Designing a nanobody against a Porphyromonas TnpC family protein

The target is a TnpC family protein from a mobilizable transposon of Porphyromonas, or possibly one domain of it.

Target sequence: MAPKSIEPEFIQEIRVNQQRKQSDKSKEKLEIAISYTQHEFAPYVSDDDLKELCQHITAYSEGNILQNPQPVRVVKLTSLDLYHFGWNIWKHFSIGKQDEVALFLKLVFAEALKDVEPDTIKSHLKDEEQKGLIKIQKRLLE

Starting nanobody: EVQLVESGGGLVQAGGSLRLSCVASGITEPLITMAWYRQPPGNERDWVATILIFMDLYADSVKGRFTVSRDNAKNTLYLQMNSLEPEDTATYYCWDRYRRIWGQGTLVTVSS

Modelled complex:
């Protein structure tokens, strides 16, 4: 069978399409995390702090922690709730170590976690999975 | 019982526009987090856009061409699709993120 002549433009179109699909899937993953975050935190944070938290989630999804973050202030949530949130986000994105999500939590919720070291946060991310106002969820919103 | 019904699909030439609607029935609370997905023929269902509390998110493939909006008085989610391309050909579904309910879909065909 004679070799088929394939235009270089056809191969590049395949590459661009695959890159676009990967980018869309990454954004869907972010949308799911933002939707989850807004639903879980709406009762416990101000509108401005909820917007700030969503900016932190967006940066985290890109592998970054925002410089000089304004702390997100929560009411009624305990450290356990924040640990569970961190575990849920870490599991959902699957893009880093638990060390990094522990640092993320410490910086974002600096007031609530002021007396807790990042290593302690990391050690307790899944503590008491069935307790708290924010519970462990292995798959966010499907 | 909550149900979602999409409409507005049809045949359109490349470069054209369509507006899709998704009407929710049986709703006692406003539509807050609603998404559009699409399934091209023979392919998996892909995320298109989501309207959130104070922001909208779009797949890169549609950003700048598609706009999601809602009319809470009519319990209706919209997708305005401009500058349509043949690659936009798909069955479009609305999705209630929290209730985990799909609509039945509306077919959009974009001819070259």
């Amino acid at each position: 069978m004679a070799p088929k002549s394939i235009e270089p433009e056809f191969i590049q179109e395949i590459r661009v399409n695959q890159q676009r699909k990967q980018s869309d899937k990454s954004k869907e993953k972010l949308e799911i995390a933002i939707s989850y975050t807004q639903h879980e935190f709406a009762p416990y944070v101000s509108d401005d702090d909820l917007k700030e938290l969503c900016q932190h989630i967006t940066a985290y999804s890109e592998g970054n922690i925002l410089q000089n973050p304004q702390p997100v202030r929560v009411v009624k949530l305990t450290s356990l709730d924040l640990y569970h949130f961190g575990w849920n986000i870490w599991k959902h994105f699957s893009i880093g170590k638990q060390d990094e999500v522990a640092l993320f939590l410490k910086l974002v919720f600096a007031e609530a976690l002021k007396d807790v070291e990042p290593d302690t946060i990391k050690s307790h991310l899944k503590d008491e999975e069935q307790k708290g106002l924010i519970k462990i969820q292995k798959r966010l919103l499907e | 019982e909550v149900q979602l019904v999409e409409s507005g699909g049809g045949l359109v030439q490349a470069g054209g526009s369509l507006r899709l609607s998704c009407v929710a029935s049986g709703i006692t609370e406003p539509l807050i987090t609603m998404a559009w997905y699409r399934q091209p023929p023979g392919n998996e269902r892909d995320w298109v856009a989501t309207i959130l509390i104070f922001m909208d998110l779009y797949a890169d493939s549609v950003k700048g061409r598609f706009t999601v909006s809602r009319d809470n008085a009519k319990n209706t989610l919209y997708l305005q699709m401009n500058s349509l391309e043949p690659e936009d050909t798909a069955t479009y579904y609305c999705w209630d993120r929290y209730r985990r309910i799909w609509g039945q879909g509306t077919l959009v065909t974009v001819s070259s």

The site is mostly helical, running from target Ser23 to Lys51, and also includes the loop residues Leu141 and Glu142. Numbering is sequential along each chain, without an antibody scheme. All structures and binding changes here are computed, with nothing measured in the lab. Each variant is built on, and compared with, the parent sequence, meaning the best design so far.

1. Problem: What does T50D do in CDR2? Solution: Predicted affinity falls sharply. Binder Thr50 hydrogen-bonds to and packs against target Glu31, whereas the aspartate variant finds no reliable binding pose. Placing one carboxylate beside another probably causes repulsion.

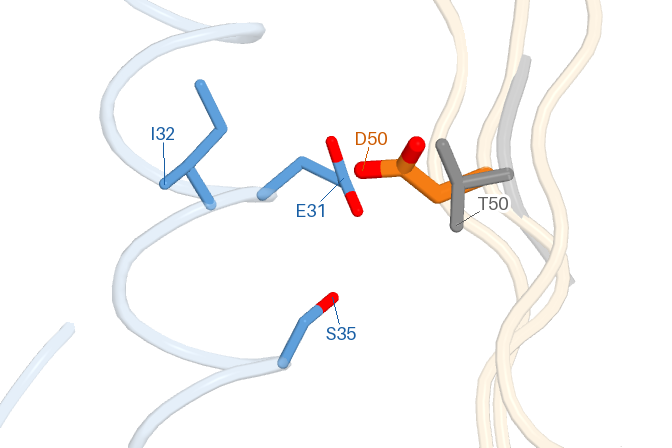
T50D laid onto the parent's pose near target Glu31, Ile32 and Ser35, with the old side chain gray, the new one orange and target residues blue. The close-ups each come from a single predicted structure, whose polar contacts are dashed; the text follows the consensus of the predictions, so the two can differ.

2. Problem: How does Y98G in CDR3 fare? Solution: It comes out behind in the prediction. Binder Tyr98 lies against target His39 and Leu141 and hydrogen-bonds to the backbone of Ser35 and His39. Glycine, with no side chain, keeps no stable contact, suggesting that the ring provides useful packing.

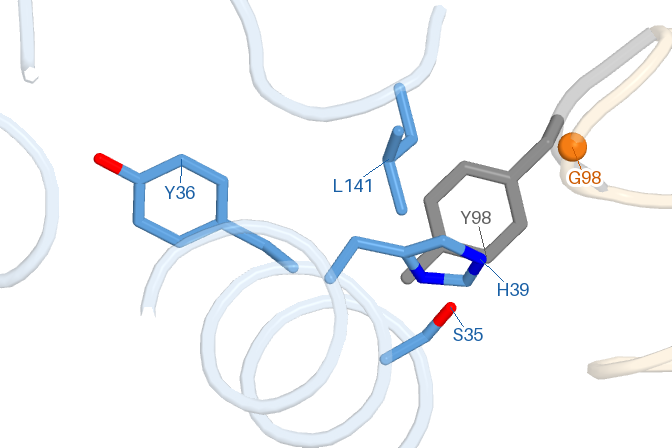
Y98G with target Ser35, Tyr36, His39 and Leu141.

3. Problem: What follows from A59N in CDR2? Solution: It is predicted to be strongly deleterious. Like the alanine, binder Asn59 touches target Asp24, and it adds a hydrogen bond there, but binder Ser61 loses one to the same aspartate. This exchange hardly explains so large a drop, though the larger side chain may crowd its neighbours.

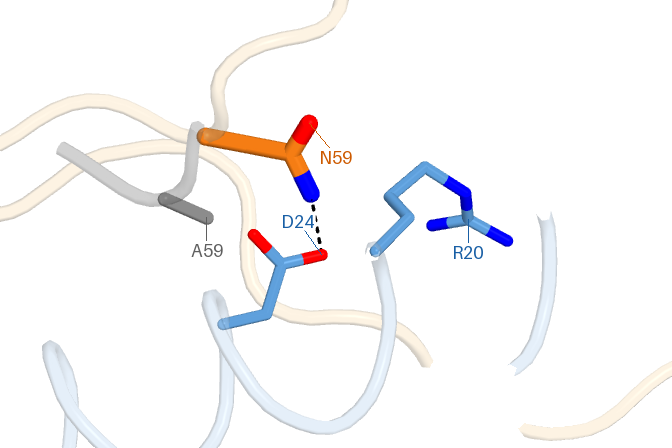
A59N with target Arg20 and Asp24.

4. Problem: What is the effect of Y98D? Solution: The variant comes out far behind in the prediction. Binder Asp98 hydrogen-bonds to target His39 but gives up the ring's packing, and binder Arg97 and Arg100 slip off target Leu141 and Glu142, respectively. A short, charged group seems a poor replacement for an aromatic surface.

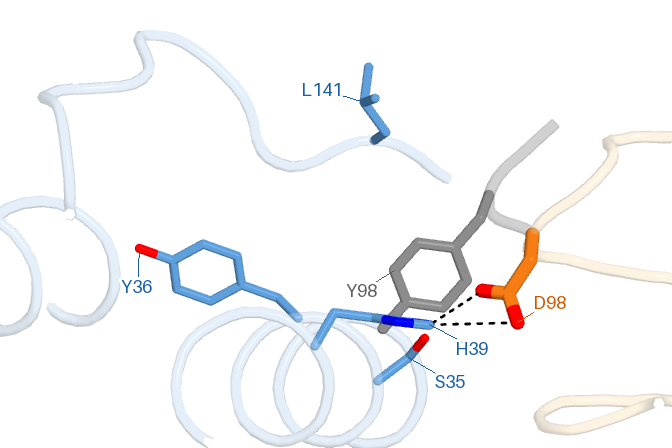
Y98D with target Ser35, Tyr36, His39 and Leu141.

5. Problem: How does R100K in CDR3 compare? Solution: Predicted affinity rises, and the variant becomes the parent sequence. Lysine keeps the positive charge and rests on target Glu142 as arginine does. Elsewhere, binder Phe54 gains contact with target Asp47, but the contacts give no clear reason for the improvement.

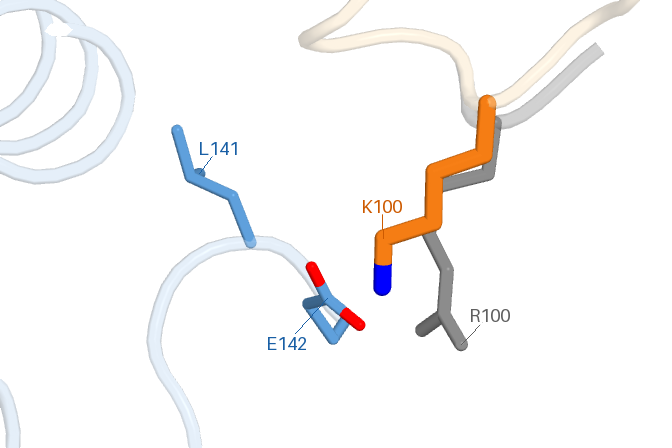
R100K with target Leu141 and Glu142.

6. Problem: What happens with L52N/Y58D in CDR2? Solution: The pair is predicted to be very harmful. Binder position 52 trades packing on target Ile34 and Ser35 for a hydrogen bond to Gln38, which binder Ile53 no longer holds. The backbone of binder Asp58 bonds to target Lys27. Lost hydrophobic packing is a plausible cause, but the two substitutions cannot be separated here.

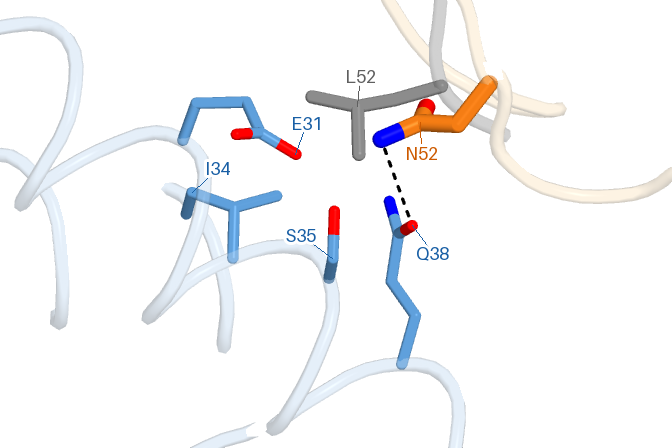
L52N with target Glu31, Ile34, Ser35 and Gln38.

7. Problem: What does Y58E do? Solution: It is predicted to be beneficial and joins R100K in the parent sequence. Binder Tyr58 only grazes target Lys27, while Glu58 hydrogen-bonds to it through its own backbone. The negative charge may suit the lysine at a distance, but no salt bridge appears. Asp58 makes the same bond in variant 6, so that bond alone guarantees nothing.

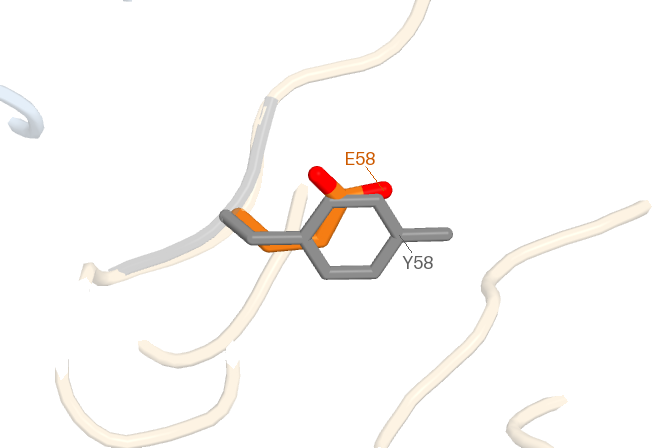
Y58E, with no target residue close enough to be drawn.

8. Problem: How does T50R fare? Solution: Predicted affinity drops steeply. The threonine's contact with target Glu31 gives way to a complex that cannot be placed with confidence. Although arginine complements glutamate in charge, it is probably too long for this spot, where neither charge tried is tolerated.

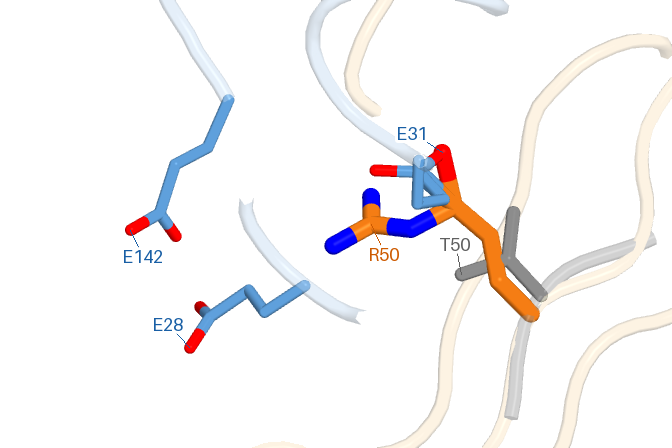
T50R with target Glu28, Glu31 and Glu142.

9. Problem: What results from L52G/Y98K? Solution: Together they are predicted to be highly deleterious. Binder Gly52 leaves target Ile34 and Ser35 and merely brushes Gln38. Binder Lys98 still reaches target His39 but lacks the tyrosine's hydrogen bond to the Ser35 backbone. Either loss could contribute.

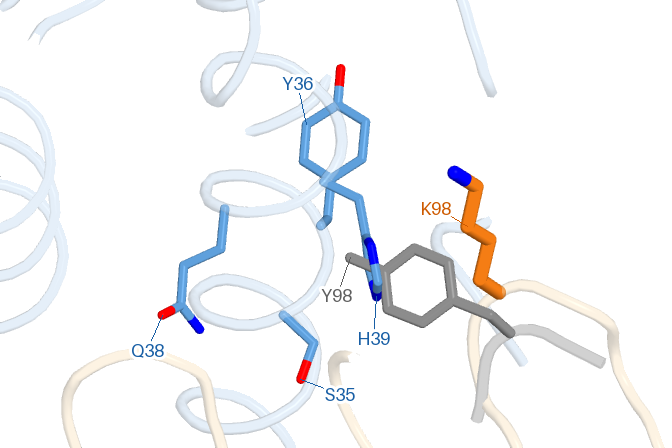
Y98K with target Ser35, Tyr36, Gln38 and His39.

10. Problem: How does I53W/F54L in CDR2 compare? Solution: The prediction puts it behind the parent sequence. Binder Trp53 keeps its backbone bond to target Gln38, but its packing moves from Gln38 to Ala42. Binder Leu54 retains target Leu50 and Lys51 while losing Asp47. The loop may fit less closely, though neither substitution is tested alone.

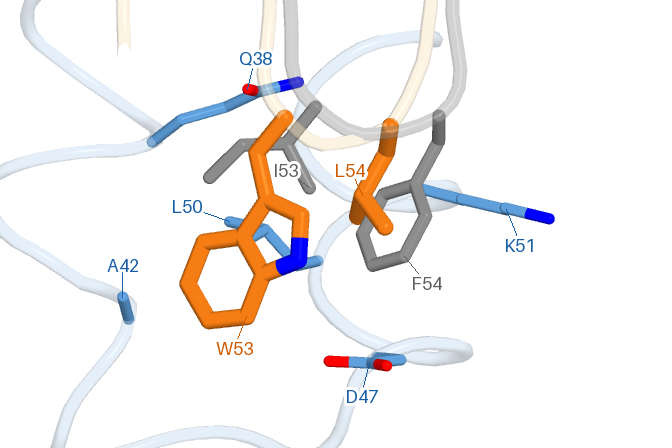
I53W/F54L with target Gln38, Ala42, Asp47, Leu50 and Lys51.

11. Problem: What does T33Y/L52Y, spanning CDR1 and CDR2, do? Solution: Predicted affinity falls a long way. In the parent, binder Thr33 scarcely meets target Glu31 and Ser35, while Leu52 sits on Ile34 and Ser35. With both tyrosines, no dependable pose emerges. One or both rings may overfill the space against this helix.

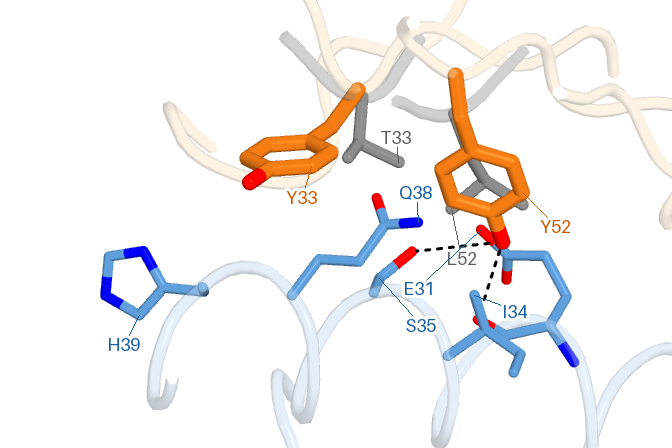
T33Y/L52Y with target Glu31, Ile34, Ser35, Gln38 and His39.

12. Problem: What about T33Y/Y98F? Solution: This variant comes out ahead in the prediction, and both substitutions enter the parent sequence. Where threonine hardly touches, binder Tyr33 covers target Ser35, Gln38 and His39 and hydrogen-bonds to the His39 backbone. Binder Phe98 gives up the bond to the Ser35 backbone but packs on target Ser35, His39 and Leu141. Broader aromatic packing probably helps, with the credit belonging to the pair. Since Tyr33 fits here, the trouble in variant 11 likely involves Tyr52.

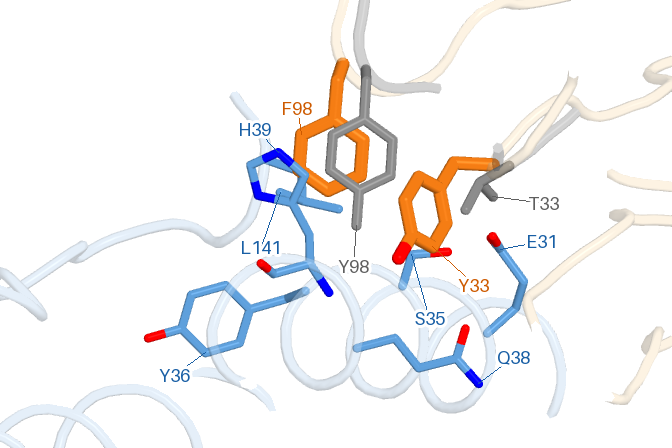
T33Y/Y98F with target Glu31, Ser35, Tyr36, Gln38, His39 and Leu141.

13. Problem: What is the effect of L57R in CDR2? Solution: It is predicted to be severely harmful. Binder Leu57 packs against target Glu31, and with arginine the model settles on no trustworthy pose. Leucine probably uses the glutamate's nonpolar stem, a role that may not suit a long, charged side chain, especially near target Lys27.

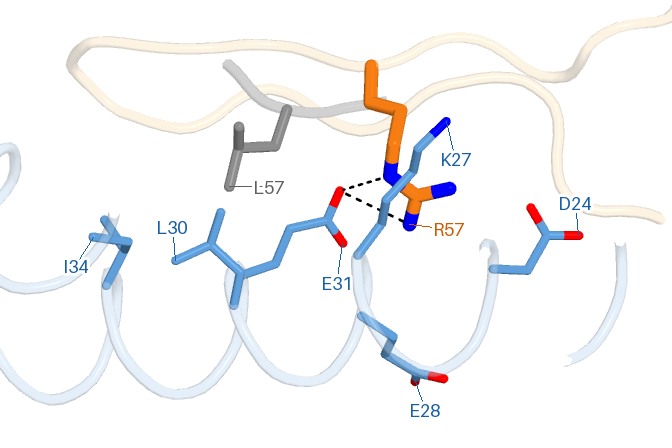
L57R with target Lys27, Glu28, Leu30, Glu31 and Ile34.

14. Problem: How does Y33D/T50V fare? Solution: Predicted affinity falls. Binder Asp33 hydrogen-bonds to target Ser35 and His39 but loses the ring's packing. Binder Val50, similar in shape to threonine, still touches target Glu31 but has no hydroxyl to bond with it. Both losses may matter, and their shares are unknown.

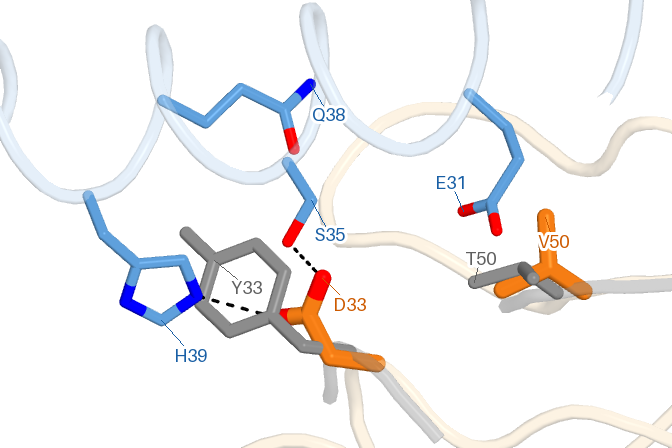
Y33D/T50V with target Glu31, Ser35, Gln38 and His39.

15. Problem: What follows from F54V/L57F in CDR2? Solution: It lands far behind in the prediction. The pose shifts: binder Val54 keeps target Leu50 and Lys51 but exchanges Asp47 for Gln38 and Cys54, and binder Phe57 reaches target Leu30 as well as Glu31. Binder Tyr33 is drawn off target Gln38 and His39 onto Glu31. The new contacts apparently fail to make up for the original fit.

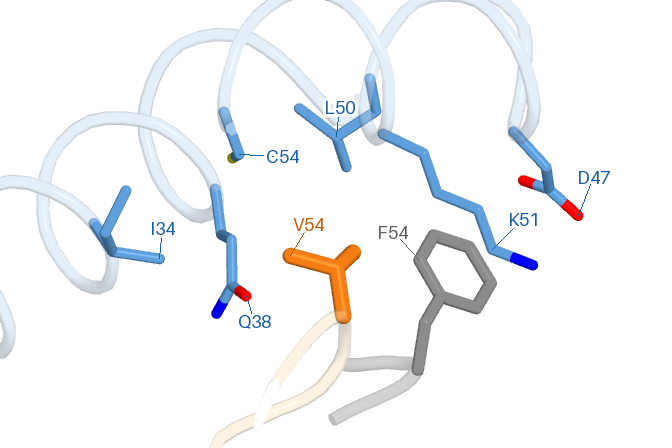
F54V with target Ile34, Gln38, Asp47, Leu50, Lys51 and Cys54.

16. Problem: What does L52S do? Solution: The substitution is predicted to be deleterious. Binder Ser52 hydrogen-bonds to target Gln38 but abandons Ile34 and Ser35, much as asparagine does in variant 6. Binder Met55 now touches Ile34, seemingly without compensating. This single change suggests that leucine's hydrophobic fit is worth more than the polar bond.

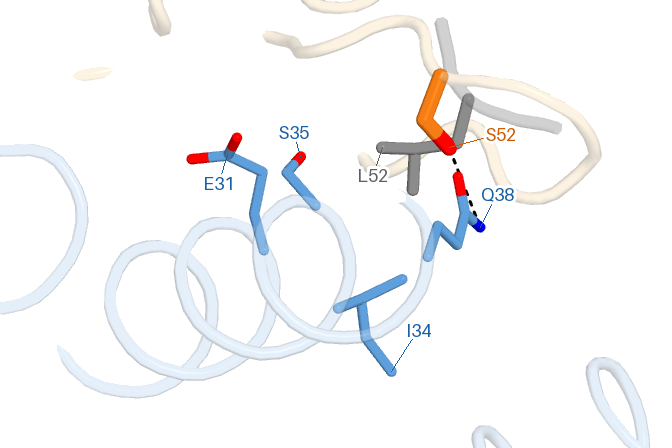
L52S with target Glu31, Ile34, Ser35 and Gln38.

17. Problem: How does Y33F/I53T compare? Solution: The pair is predicted to be neutral, and the parent sequence stays. Binder Phe33 keeps the packing on target Ser35, Gln38 and His39 without the bond to the His39 backbone. Binder Thr53 preserves isoleucine's contacts with target Gln38 and adds a hydrogen bond. The ring at 33 may matter more than its hydroxyl, or a loss and a gain may cancel.

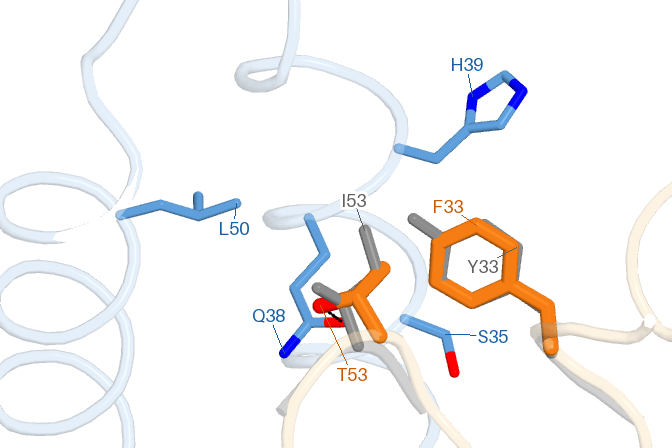
Y33F/I53T with target Ser35, Gln38, His39 and Leu50.

The best design overall is variant 12, which carries T33Y/Y58E/Y98F/R100K. Its interface is modelled with confidence, and its predicted affinity is far above that of the starting nanobody.

Final nanobody: EVQLVESGGGLVQAGGSLRLSCVASGITEPLIYMAWYRQPPGNERDWVATILIFMDLEADSVKGRFTVSRDNAKNTLYLQMNSLEPEDTATYYCWDRFRKIWGQGTLVTVSS

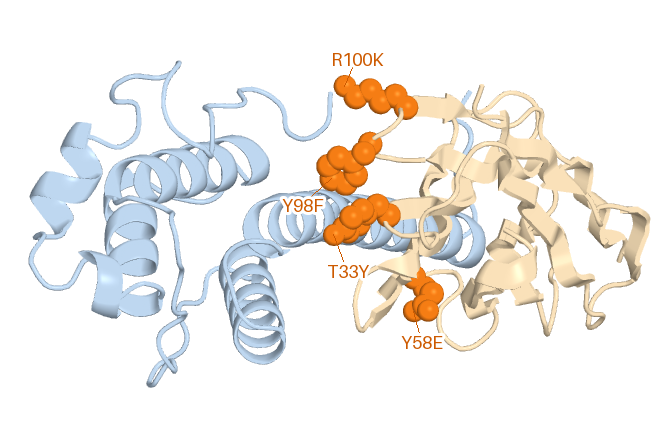
The final complex, with the target pale blue, the binder pale orange and side chains that differ from the start as orange spheres.

For this target, the predictions favor close packing along the helix from Lys27 to His39. They favor aromatic rings at binder positions 33 and 98 around target Ser35 and His39, leucine at 52 on Ile34, and a small, uncharged threonine at 50 with leucine at 57 against Glu31. Binder Ala59 is best left small, while Glu58 and Lys100 are preferred for less evident reasons. Binder Phe54, on target Leu50 and Lys51, is worth keeping, although it is only replaced in pairs. Binder Tyr37, Trp47, Asp60, Ser61 and Arg97 also contact the target but go untested.

The predictions argue against charge at binder position 50, arginine at 57, and glycine or aspartate at 98. They also disfavor every variant that replaces Leu52, and those that trade a well-packed side chain for a short, polar one, even when a new hydrogen bond forms.